Student: The target is a transcription regulator TrmB N-terminal domain-containing protein from Halobacteriales. Structures and binding changes alike are computed by a model scoring predicted interfaces, not measured.
Target sequence: MNMAENDRERERNEGGEYVQERKPEDALAAMDPGEPYMTSEVANALDWPRRSTYTVLDHLAEDGKIRKKKPEARRVIWIRPE
Starting antibody, each chain numbered sequentially from its first residue: VH: QVQLVESGPEMRKPGESLKISCKTSGYSFTDHPIAWVRQLPGKGLQWMGIIDPSDGSTRYHPSVQGHVTMSTDSSLTTAYLQWSSLKASDTGIYYCARLLGNKKTGIGARSWGQGTLVTVSS VL: DIQLTQSPDSLAVSLGERATINCKSSQSLYDSSRGVSLLAWYQHKSGQPPKLLFFWASFRASGVSDRFSGSGSGTDFTLTIDNLQAEDVALYYCQHLLGKPYNFGQGTKLEIK

In silico complex, binder last:
């Protein structure tokens, strides 16, 4: 049986080893409460790819853990509540 | 929690010197610039300038350039505002404020000191 | 330098009604890198430090009632207070943060009619 999260198969680094799973709580910890962040700012703080960071942040926003705000169609700002 | 605690009220005569302080806690001091904002009697808020604790760089509003000096002491996590020669027109309330964001510009200040009353009269 | 002009200088509004405060900038405050205008609103009550209400024109700061709203972009901005309450009596300021000096508007005094 494929795992329920088949698209969550772990990445491999250049040496063929599995990369640590990217945890939502680490993204929260990288954000100061009440401060706004672009996806690239969180990604840089965690040394994560931007796309992976967006996915984690979007999930956190869907869970109500952070706010997602779009000042423009192609701009997303994330805010961790206090 | 982020706190900014300013030094107490000051009374001075014109021509005297003064150094007031803003002790910070609850965050990494060098990651956030400190602004000074004043309110003179009967006037609104006036931005006086900003200091970046990471390198000591400053920018002053032209109206106070050359009249005040801003500085920091990172070991004490404290920002300072000082005058070498006070004027009666310096009477007012002086606030320190921490800007939001780690060196991000364009965001106002959520964390403020309670204000220092400076009274300059003969 | 960028100048901010608020209007009106003062206003009196009945409890439960809407107060509207405008701020106009001499230059556009738009920041294309984030897609926001670099304008903050503050409430300043006697004996207290200023309280941040909004940053980037419309982003609500923590602890600010949903009766308050910030809107506008570029050069024209509005702070709106719905269902006015006695505790809203204060001075209100806009501030730009596009380039130093980060000037405030002259302030707007809000009173209960």
């Amino acid at each position: 049986m494929n795992m329920a999260e088949n698209d969550r198969e772990r990445e491999r680094n250049e040496g063929g080893e599995y990369v640590q799973e990217r945890k939502p709580e680490d993204a929260l910890a990288a954000m100061d409460p009440g401060e706004p962040y672009m996806t690239s700012e969180v990604a840089n703080a965690l040394d994560w790819p931007r796309r992976s960071t967006y996915t984690v942040l979007d999930h956190l926003a869907e869970d109500g853990k952070i706010r997602k705000k779009k000042p423009e169609a192609r701009r997303v700002i994330w805010i961790r509540p206090e | 929690q982020v706190q900014l605690v300013e030094s107490g009220p000051e009374m001075r005569k014109p021509g005297e010197s003064l150094k007031i302080s803003c002790k910070t806690s609850g965050y990494s001091f060098t990651d956030h610039p400190i602004a000074w904002v004043r309110q003179l009697p009967g006037k609104g808020l006036q931005w006086m300038g900003i200091i970046d604790p990471s390198d000591g760089s400053t920018r002053y509003h032209p109206s106070v350039q050359g009249h005040v000096t801003m500085s920091t002491d990172s070991s004490l996590t404290t920002a300072y505002l000082q005058w070498s020669s006070l004027k009666a027109s310096d009477t007012g309330i002086y606030y320190c404020a921490r800007l939001l964001g780690n060196k991000k510009t364009g965001i106002g200040a959520r964390s403020w000191g309670q204000g220092t009353l400076v009274t300059v009269s003969s | 330098d960028i100048q901010l002009t608020q209007s009106p200088d003062s206003l009196a509004v009945s409890l439960g009604e809407r107060a509207t405060i405008n701020c106009k900038s001499s230059q556009s405050l738009y920041d294309s890198s984030r897609g926001v205008s670099l304008l903050a609103w503050y409430q300043h009550k006697s004996g207290q430090p200023p309280k941040l209400l909004f940053f980037w024109a419309s982003f609500r700061a923590s602890g600010v009632s949903d009766r308050f709203s910030g809107s506008g972009s570029g050069t024209d901005f509005t702070l709106t207070i719905d269902n006015l309450q006695a505790e809203d009596v204060a001075l209100y300021y806009c501030q730009h943060l596009l380039g130093k000096p980060y000037n405030f508007g002259q302030g707007t005094k809000l009173e209960i009619k």

Student: Does heavy-chain N102K with light-chain R60N strengthen how the binder holds onto the target?

Tutor: Yes, the mutant is predicted to bind better, and both substitutions carry forward. In CDR-H3, N102 makes only slight contact with target E35, whereas K102 forms a salt bridge with target D32. In CDR-L2, R60 sits near target R67 with little contact; N60 hydrogen-bonds to R67 through both side chain and backbone. Probably charge matters at both places: lysine meets an acid, and an arginine no longer faces another arginine. The pair doesn't show how much each contributes.

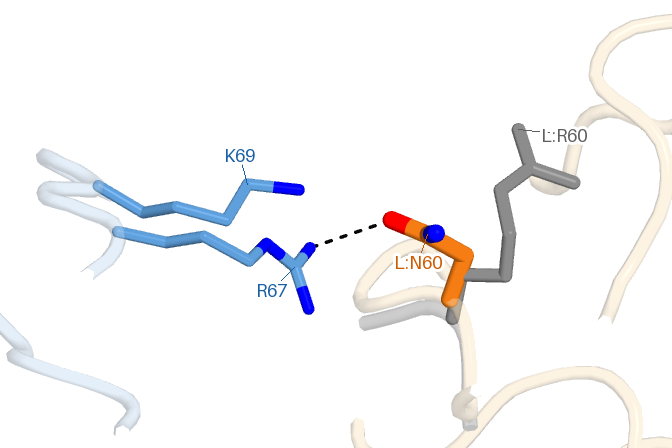
Light-chain R60N, old side chain gray and new one orange, with target R67 and K69 in blue. The close-ups each come from a single predicted structure, whose polar contacts are dashed; only those that persist from model to model count as bonds in the text.

Student: How is binding affected by heavy-chain K104H with light-chain S33K/R34W/P101V?

Tutor: Positively, by prediction, and all four join the working design. In CDR-L1, R34 packs against target M38 and pairs with target E41. W34 gives up that salt bridge but covers target P36, Y37, M38 and I77, probably because its broad aromatic ring suits a largely nonpolar surface. Next to it, K33 gains a backbone hydrogen bond to target R75. In CDR-H3, K104 leaves P36, and H104 merely grazes E35, while neighbouring K103 now packs on Y37. Position 101, in CDR-L3, has no steady contact before or after. With four changes together, none can take the credit.

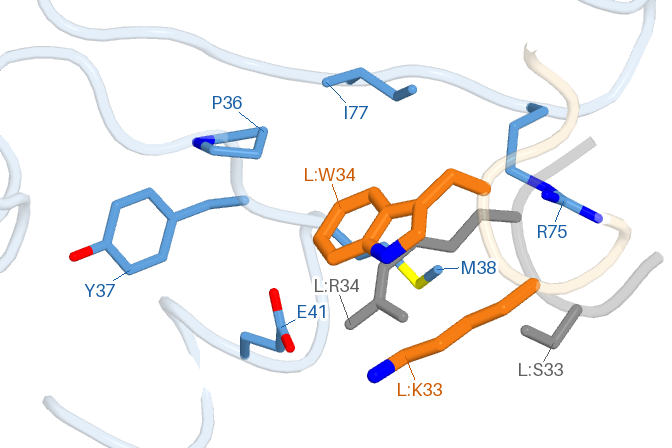
Light-chain R34W and S33K, with target P36, Y37, M38, E41, R75 and I77.

Student: Suppose light-chain F59S were present. Would this binder become a poorer binder of the target?

Tutor: Yes, a much poorer one, according to the model, so F59 stays. In CDR-L2, F59 packs against target K69, I77 and I79. S59 instead hydrogen-bonds to target D26, in a differently docked complex. Serine is probably too small and polar to replace phenylalanine's hydrophobic contact.

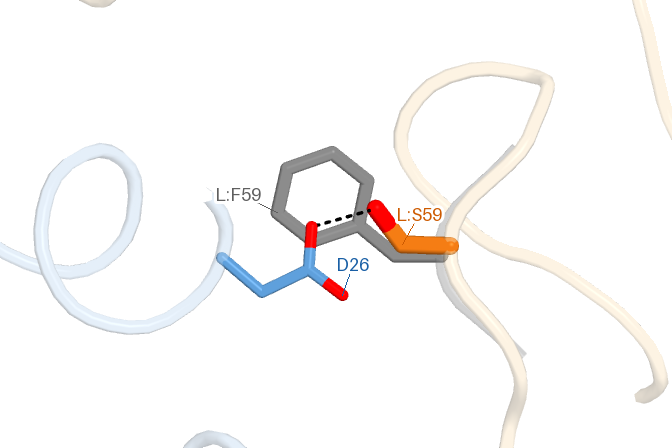
Light-chain F59S, with the old binder laid onto the new pose and target D26 shown.

Student: Is it correct to say that the light-chain F55D mutant outperforms the working design in binding the target?

Tutor: Incorrect; it is predicted to underperform badly, and F55 is kept. This framework residue packs on target I79, and D55 has no steady contact at all. A charged aspartate likely suits an isoleucine poorly. On the heavy chain, H104 gains a hydrogen bond to E35, but K102 loses both its salt bridge to D32 and its backbone hydrogen bond to E35.

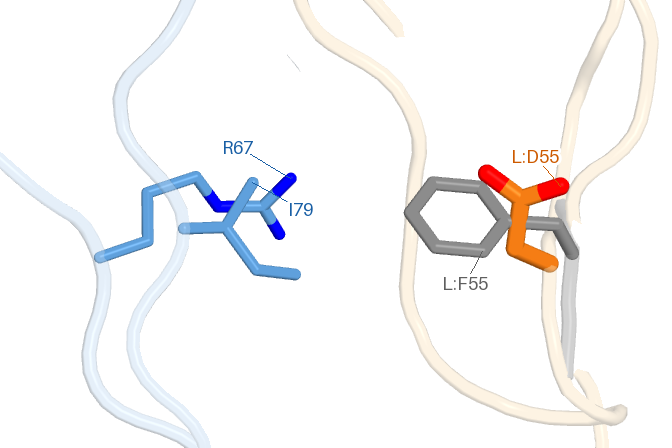
Light-chain F55D, with target R67 and I79.

Student: Does heavy-chain K102R/K103R with light-chain F59G/N60D confer improved recognition of the target?

Tutor: No, predicted recognition worsens greatly, and none of the four is kept. In the working design, K102 pairs with D32, K103 pairs with E41 and packs on Y37, F59 covers K69, I77 and I79, and N60 hydrogen-bonds to R67. The model can't place the mutant reliably, so there are no new contacts to compare. Glycine does remove the whole aromatic side chain at 59, a plausible contributor, but the drop can't be assigned to one substitution.

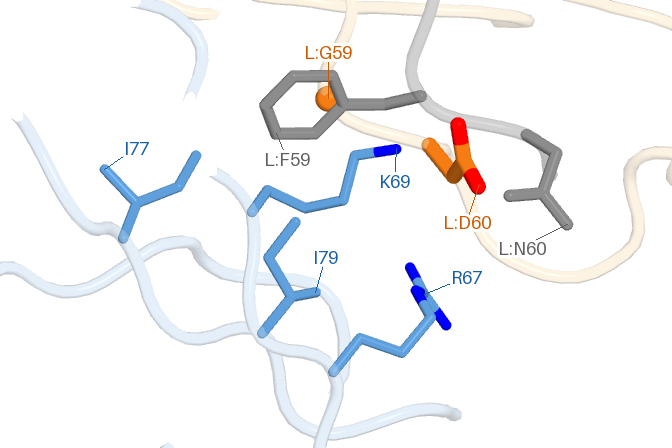
Light-chain N60D and F59G, with target R67, K69, I77 and I79.

Student: Does light-chain N60V strengthen how the binder holds onto the target?

Tutor: No, binding is predicted to get weaker, so N60 remains. V60 keeps the backbone hydrogen bond to target R67 but loses the one from the side chain, which valine can't make. That loss probably contributes. In CDR-H3, L100 begins to pack on E35 while K102 drops its backbone hydrogen bond there.

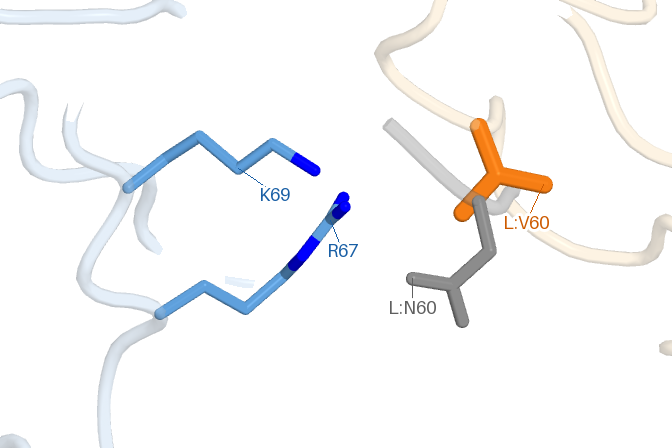
Light-chain N60V, with target R67 and K69.

Student: How is binding affected by heavy-chain K102N?

Tutor: Negatively, the model says, and K102 stays. This reverses one earlier substitution by itself. N102 lies near E35 but makes neither the salt bridge to D32 nor the backbone hydrogen bond to E35, and K103 stops packing on Y37. Asparagine has no charge to offer D32, which likely explains part of the loss.

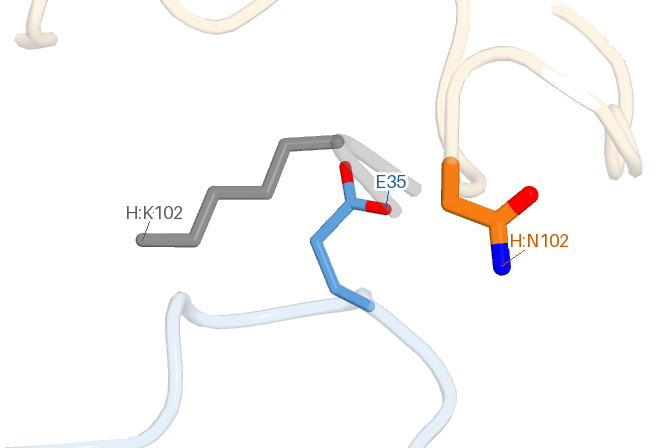
Heavy-chain K102N, with the old binder laid onto the new pose and target E35 shown.

Student: Suppose heavy-chain R98K and light-chain V36E were present. Would this binder become a poorer binder of the target?

Tutor: Yes, a far poorer one by prediction, and neither is adopted. R98, in CDR-H3, forms a salt bridge with target E82; V36, in CDR-L1, packs on target P71. The mutant's pose is too uncertain to read contacts from. R98K at least preserves the positive charge, while V36E puts a negative charge where a nonpolar side chain met a proline, so V36E may be the costlier change. The pair alone can't prove that.

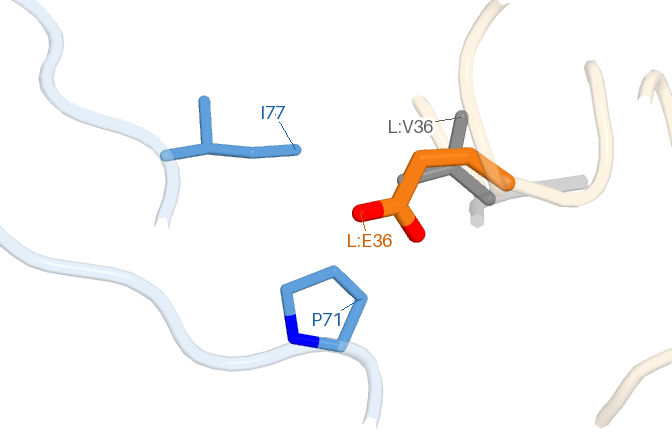
Light-chain V36E, with the mutant laid onto the earlier design's pose and target P71 and I77 shown.

Student: Is it correct to say that the light-chain F59Y mutant outperforms the working design in binding the target?

Tutor: Incorrect; it is expected to underperform, and F59 stays. Y59 still packs on K69 but no longer on I77 or I79. Tyrosine's added hydroxyl is probably less at home beside those isoleucines. Elsewhere, heavy-chain T105 picks up P36, K103 leaves Y37, and light-chain W34 loses its backbone hydrogen bond to R75.

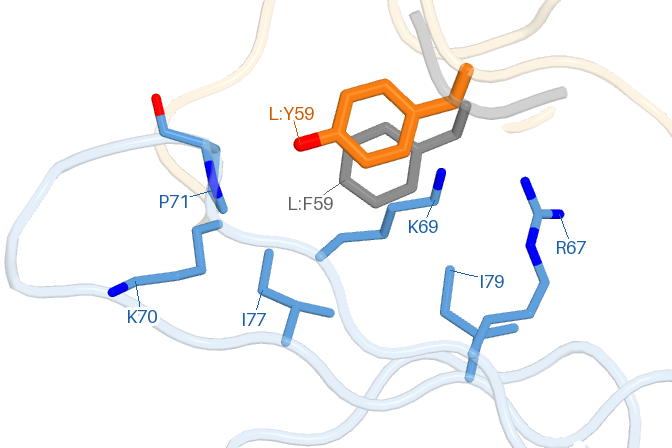
Light-chain F59Y, with target R67, K69, K70, P71, I77 and I79.

Student: Does light-chain F55W confer improved recognition of the target?

Tutor: Yes, predicted recognition improves, and W55 enters the working design. F55 packs on I79 alone; W55 reaches both I79 and P36. The larger aromatic side chain likely covers more nonpolar surface. Also in the light chain, Y30 now packs on target E72 and K33 on M38.

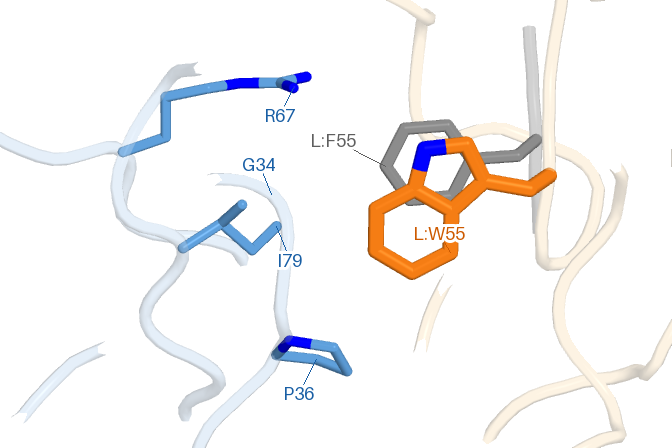
Light-chain F55W, with target G34, P36, R67 and I79.

Student: Does heavy-chain G101R/K103M with light-chain W34K/N60Q strengthen how the binder holds onto the target?

Tutor: No, binding is predicted to get much weaker, and all four are dropped. Before the change, G101 hydrogen-bonds to E35 through its backbone, K103 pairs with E41 and packs on Y37, W34 covers P36, Y37, M38, E41 and I77, and N60 hydrogen-bonds to R67. No dependable pose emerges for the mutant. Uncharged methionine can't keep the salt bridge to E41, which may be part of the cost, but the four effects can't be separated.

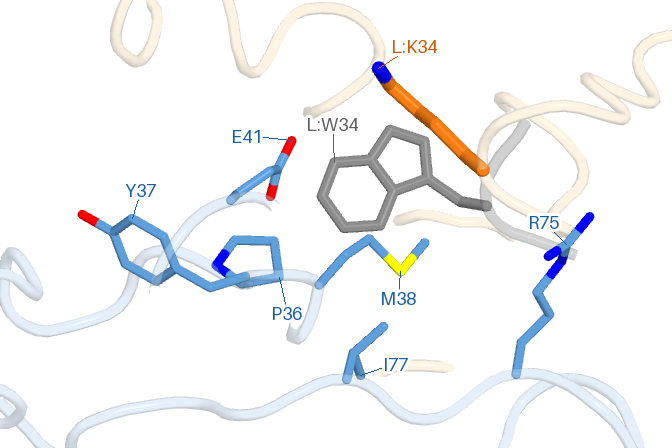
Light-chain W34K, with target P36, Y37, M38, E41, R75 and I77.

Student: How is binding affected by heavy-chain G101H with light-chain W34L/W55L/N60E?

Tutor: Negatively, and by a large predicted margin; the working design is unchanged. Two tryptophans are replaced: W34, with its five target neighbours, and W55, which packs on P36 and I79. Leucine is nonpolar too, but smaller and not aromatic, so lost coverage is a reasonable suspicion. Again the pose is unreliable, and G101H and N60E changed at the same time.

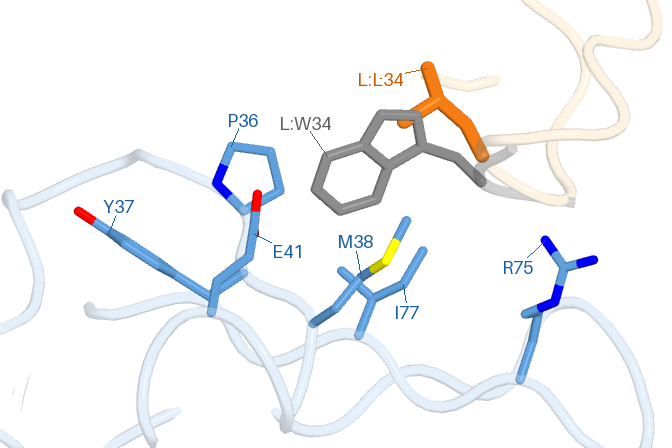
Light-chain W34L, with the mutant laid onto the earlier design's pose and target P36, Y37, M38, E41, R75 and I77 shown.

Student: Suppose light-chain W34Y/G35D were present. Would this binder become a poorer binder of the target?

Tutor: Yes, a much poorer one in the model, so W34 and G35 stay. Y34 gains a hydrogen bond to E41 and still packs on M38, but loses P36, Y37 and I77. D35 packs on E72 and R75. Nearby, Y30 loses its contacts with E72, and S32 its backbone hydrogen bond to R75. The smaller ring at 34 probably covers less, though D35's share is unknown.

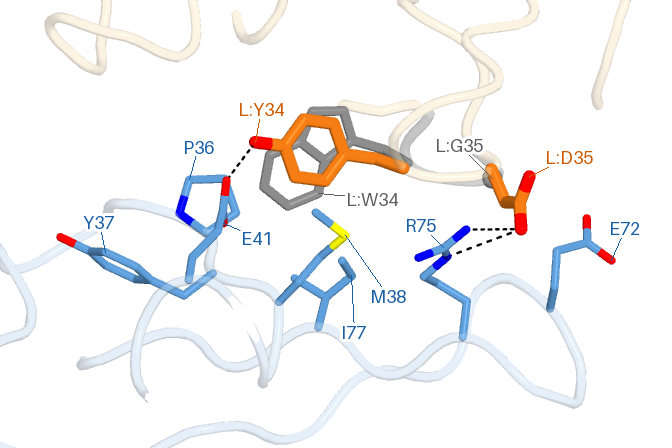
Light-chain W34Y and G35D, with target P36, Y37, M38, E41, E72, R75 and I77.

Student: Is it correct to say that the light-chain V36L mutant outperforms the working design in binding the target?

Tutor: Incorrect; it is predicted to underperform by a wide margin, and V36 is retained. L36 still packs on P71, just as valine does. Heavy-chain R110 stops packing on E82 and light-chain Y30 on E72, but these losses hardly account for so large a drop. Leucine's extra bulk may be awkward here; the contacts don't settle it.

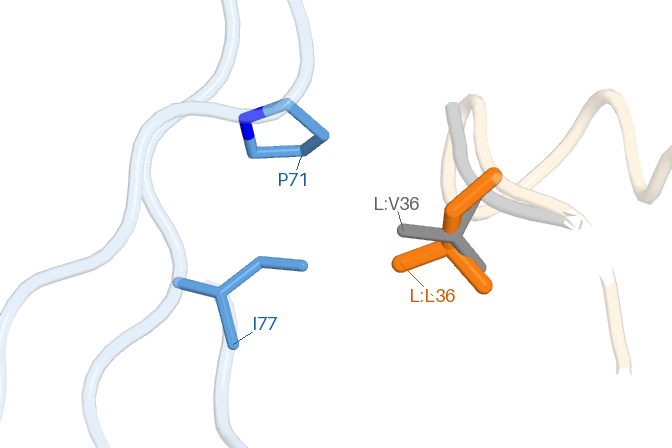
Light-chain V36L, with target P71 and I77.

Student: Does heavy-chain K102I with light-chain K33R/W55H/F59W confer improved recognition of the target?

Tutor: No, predicted recognition worsens greatly, and none is kept. I102 loses the salt bridge to D32, as an uncharged side chain must. R33 gains one to E41 but leaves M38. H55 scarcely meets I79, and W59 shifts onto R67, K68 and K69, away from I77 and I79. Heavy-chain R110 also loses E82. The blame is shared among four substitutions in unknown proportions.

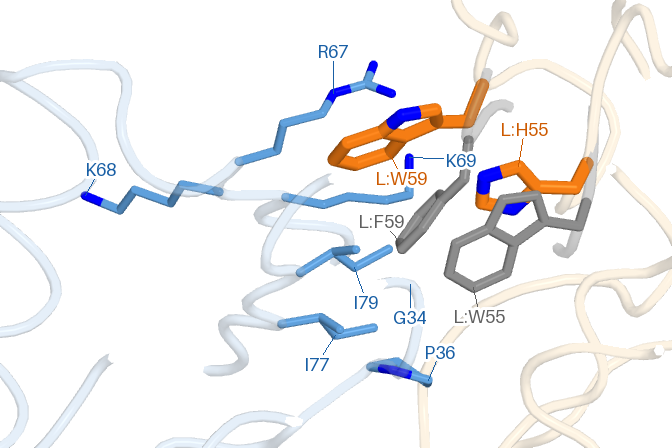
Light-chain F59W and W55H, with target G34, P36, R67, K68, K69, I77 and I79.

Student: Does heavy-chain G101T/K103R with light-chain S32A/G35L strengthen how the binder holds onto the target?

Tutor: No, binding is predicted to get weaker, and the working design stands. T101 still hydrogen-bonds to E35 and now packs on it; R103 keeps Y37 and E41, as its positive charge allows. L35 packs on E72 and R75. Against that, A32 loses the backbone hydrogen bond to R75, K102 loses its own to E35, and Y30 no longer packs on E72. The contacts don't show which change matters most.

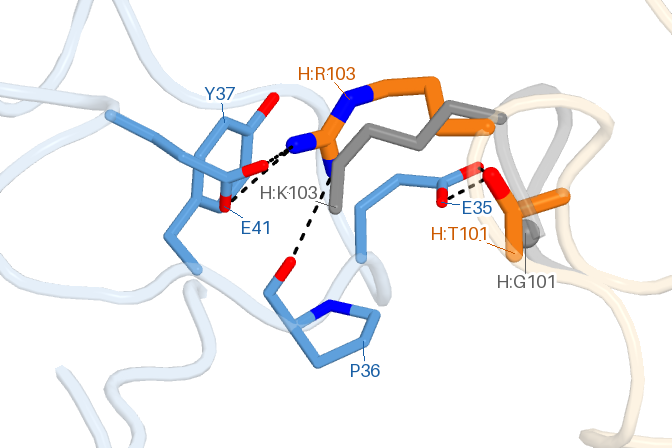
Heavy-chain K103R and G101T, with target E35, P36, Y37 and E41.

Student: How is binding affected by heavy-chain L100K with light-chain S58V?

Tutor: Negatively, with a large predicted loss, so neither is carried forward. K100 forms a salt bridge with E35, where L100 made only light contact. Yet K102 loses its backbone hydrogen bond to E35, and Y30 its packing on E72. V58, in CDR-L2, has no steady contact, and S58 had little. One possibility is that K100 competes with K102 for the same acidic patch, but the contacts don't explain the size of the drop.

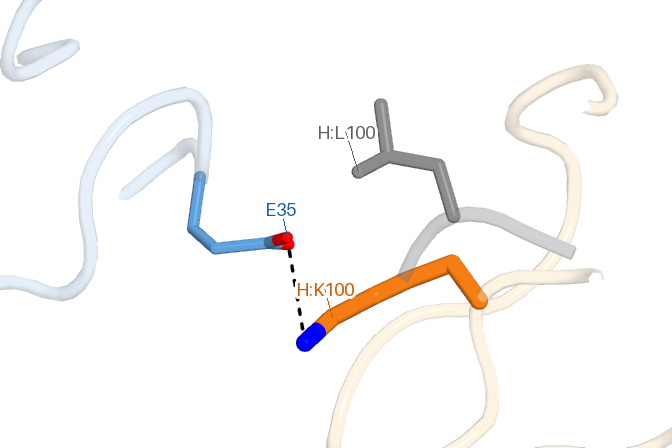
Heavy-chain L100K, with the old binder laid onto the new pose and target E35 shown.

Student: Which design is best overall?

Tutor: The one carrying heavy-chain N102K/K104H and light-chain S33K/R34W/F55W/R60N/P101V. It is predicted to bind far better than the start, though confidence in its interface is only moderate.
Final design: VH: QVQLVESGPEMRKPGESLKISCKTSGYSFTDHPIAWVRQLPGKGLQWMGIIDPSDGSTRYHPSVQGHVTMSTDSSLTTAYLQWSSLKASDTGIYYCARLLGKKHTGIGARSWGQGTLVTVSS VL: DIQLTQSPDSLAVSLGERATINCKSSQSLYDSKWGVSLLAWYQHKSGQPPKLLFWWASFNASGVSDRFSGSGSGTDFTLTIDNLQAEDVALYYCQHLLGKVYNFGQGTKLEIK

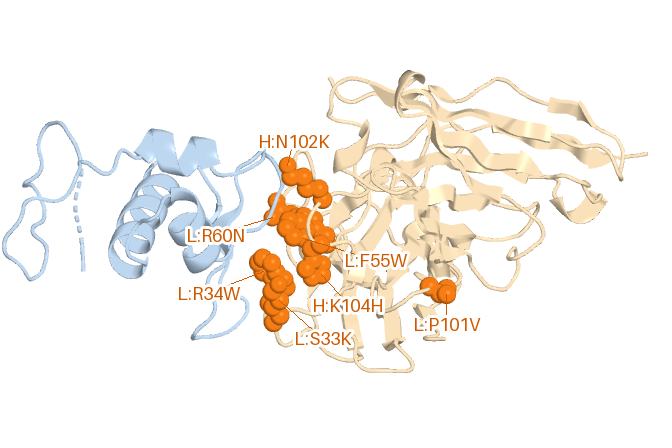
The whole final complex, target pale blue and binder pale orange, with side chains that differ from the start as orange spheres.

Student: So what does this target want from a binder?

Tutor: The predictions favor two kinds of contact. The first is positive charge from CDR-H3 toward the target's acids: K102 to D32, K103 to E41 and R110 to E82. K102 has the clearest support, since K102N alone weakens predicted binding. Arginine at 103 keeps the contacts, but was only tried in company.

The second is nonpolar, mostly aromatic cover from the light chain over P36, Y37, M38, P71, I77 and I79. At 59, phenylalanine is favored: serine and tyrosine each lose out alone, and glycine and tryptophan do in combinations. At 55, tryptophan beats phenylalanine, and aspartate is to be avoided. At 36, valine is favored over even leucine. At 34, tryptophan looks best, but lysine, leucine and tyrosine were all tested alongside other changes.

At light-chain 60, a small polar asparagine suits R67. Valine alone is worse; aspartate, glutamine and glutamate appear only in losing combinations, so their own effects remain open. The same doubt covers changes at heavy-chain G101 and light-chain G35. Finally, an added contact is no guarantee: L100K gains a salt bridge in a mutant predicted to be far worse.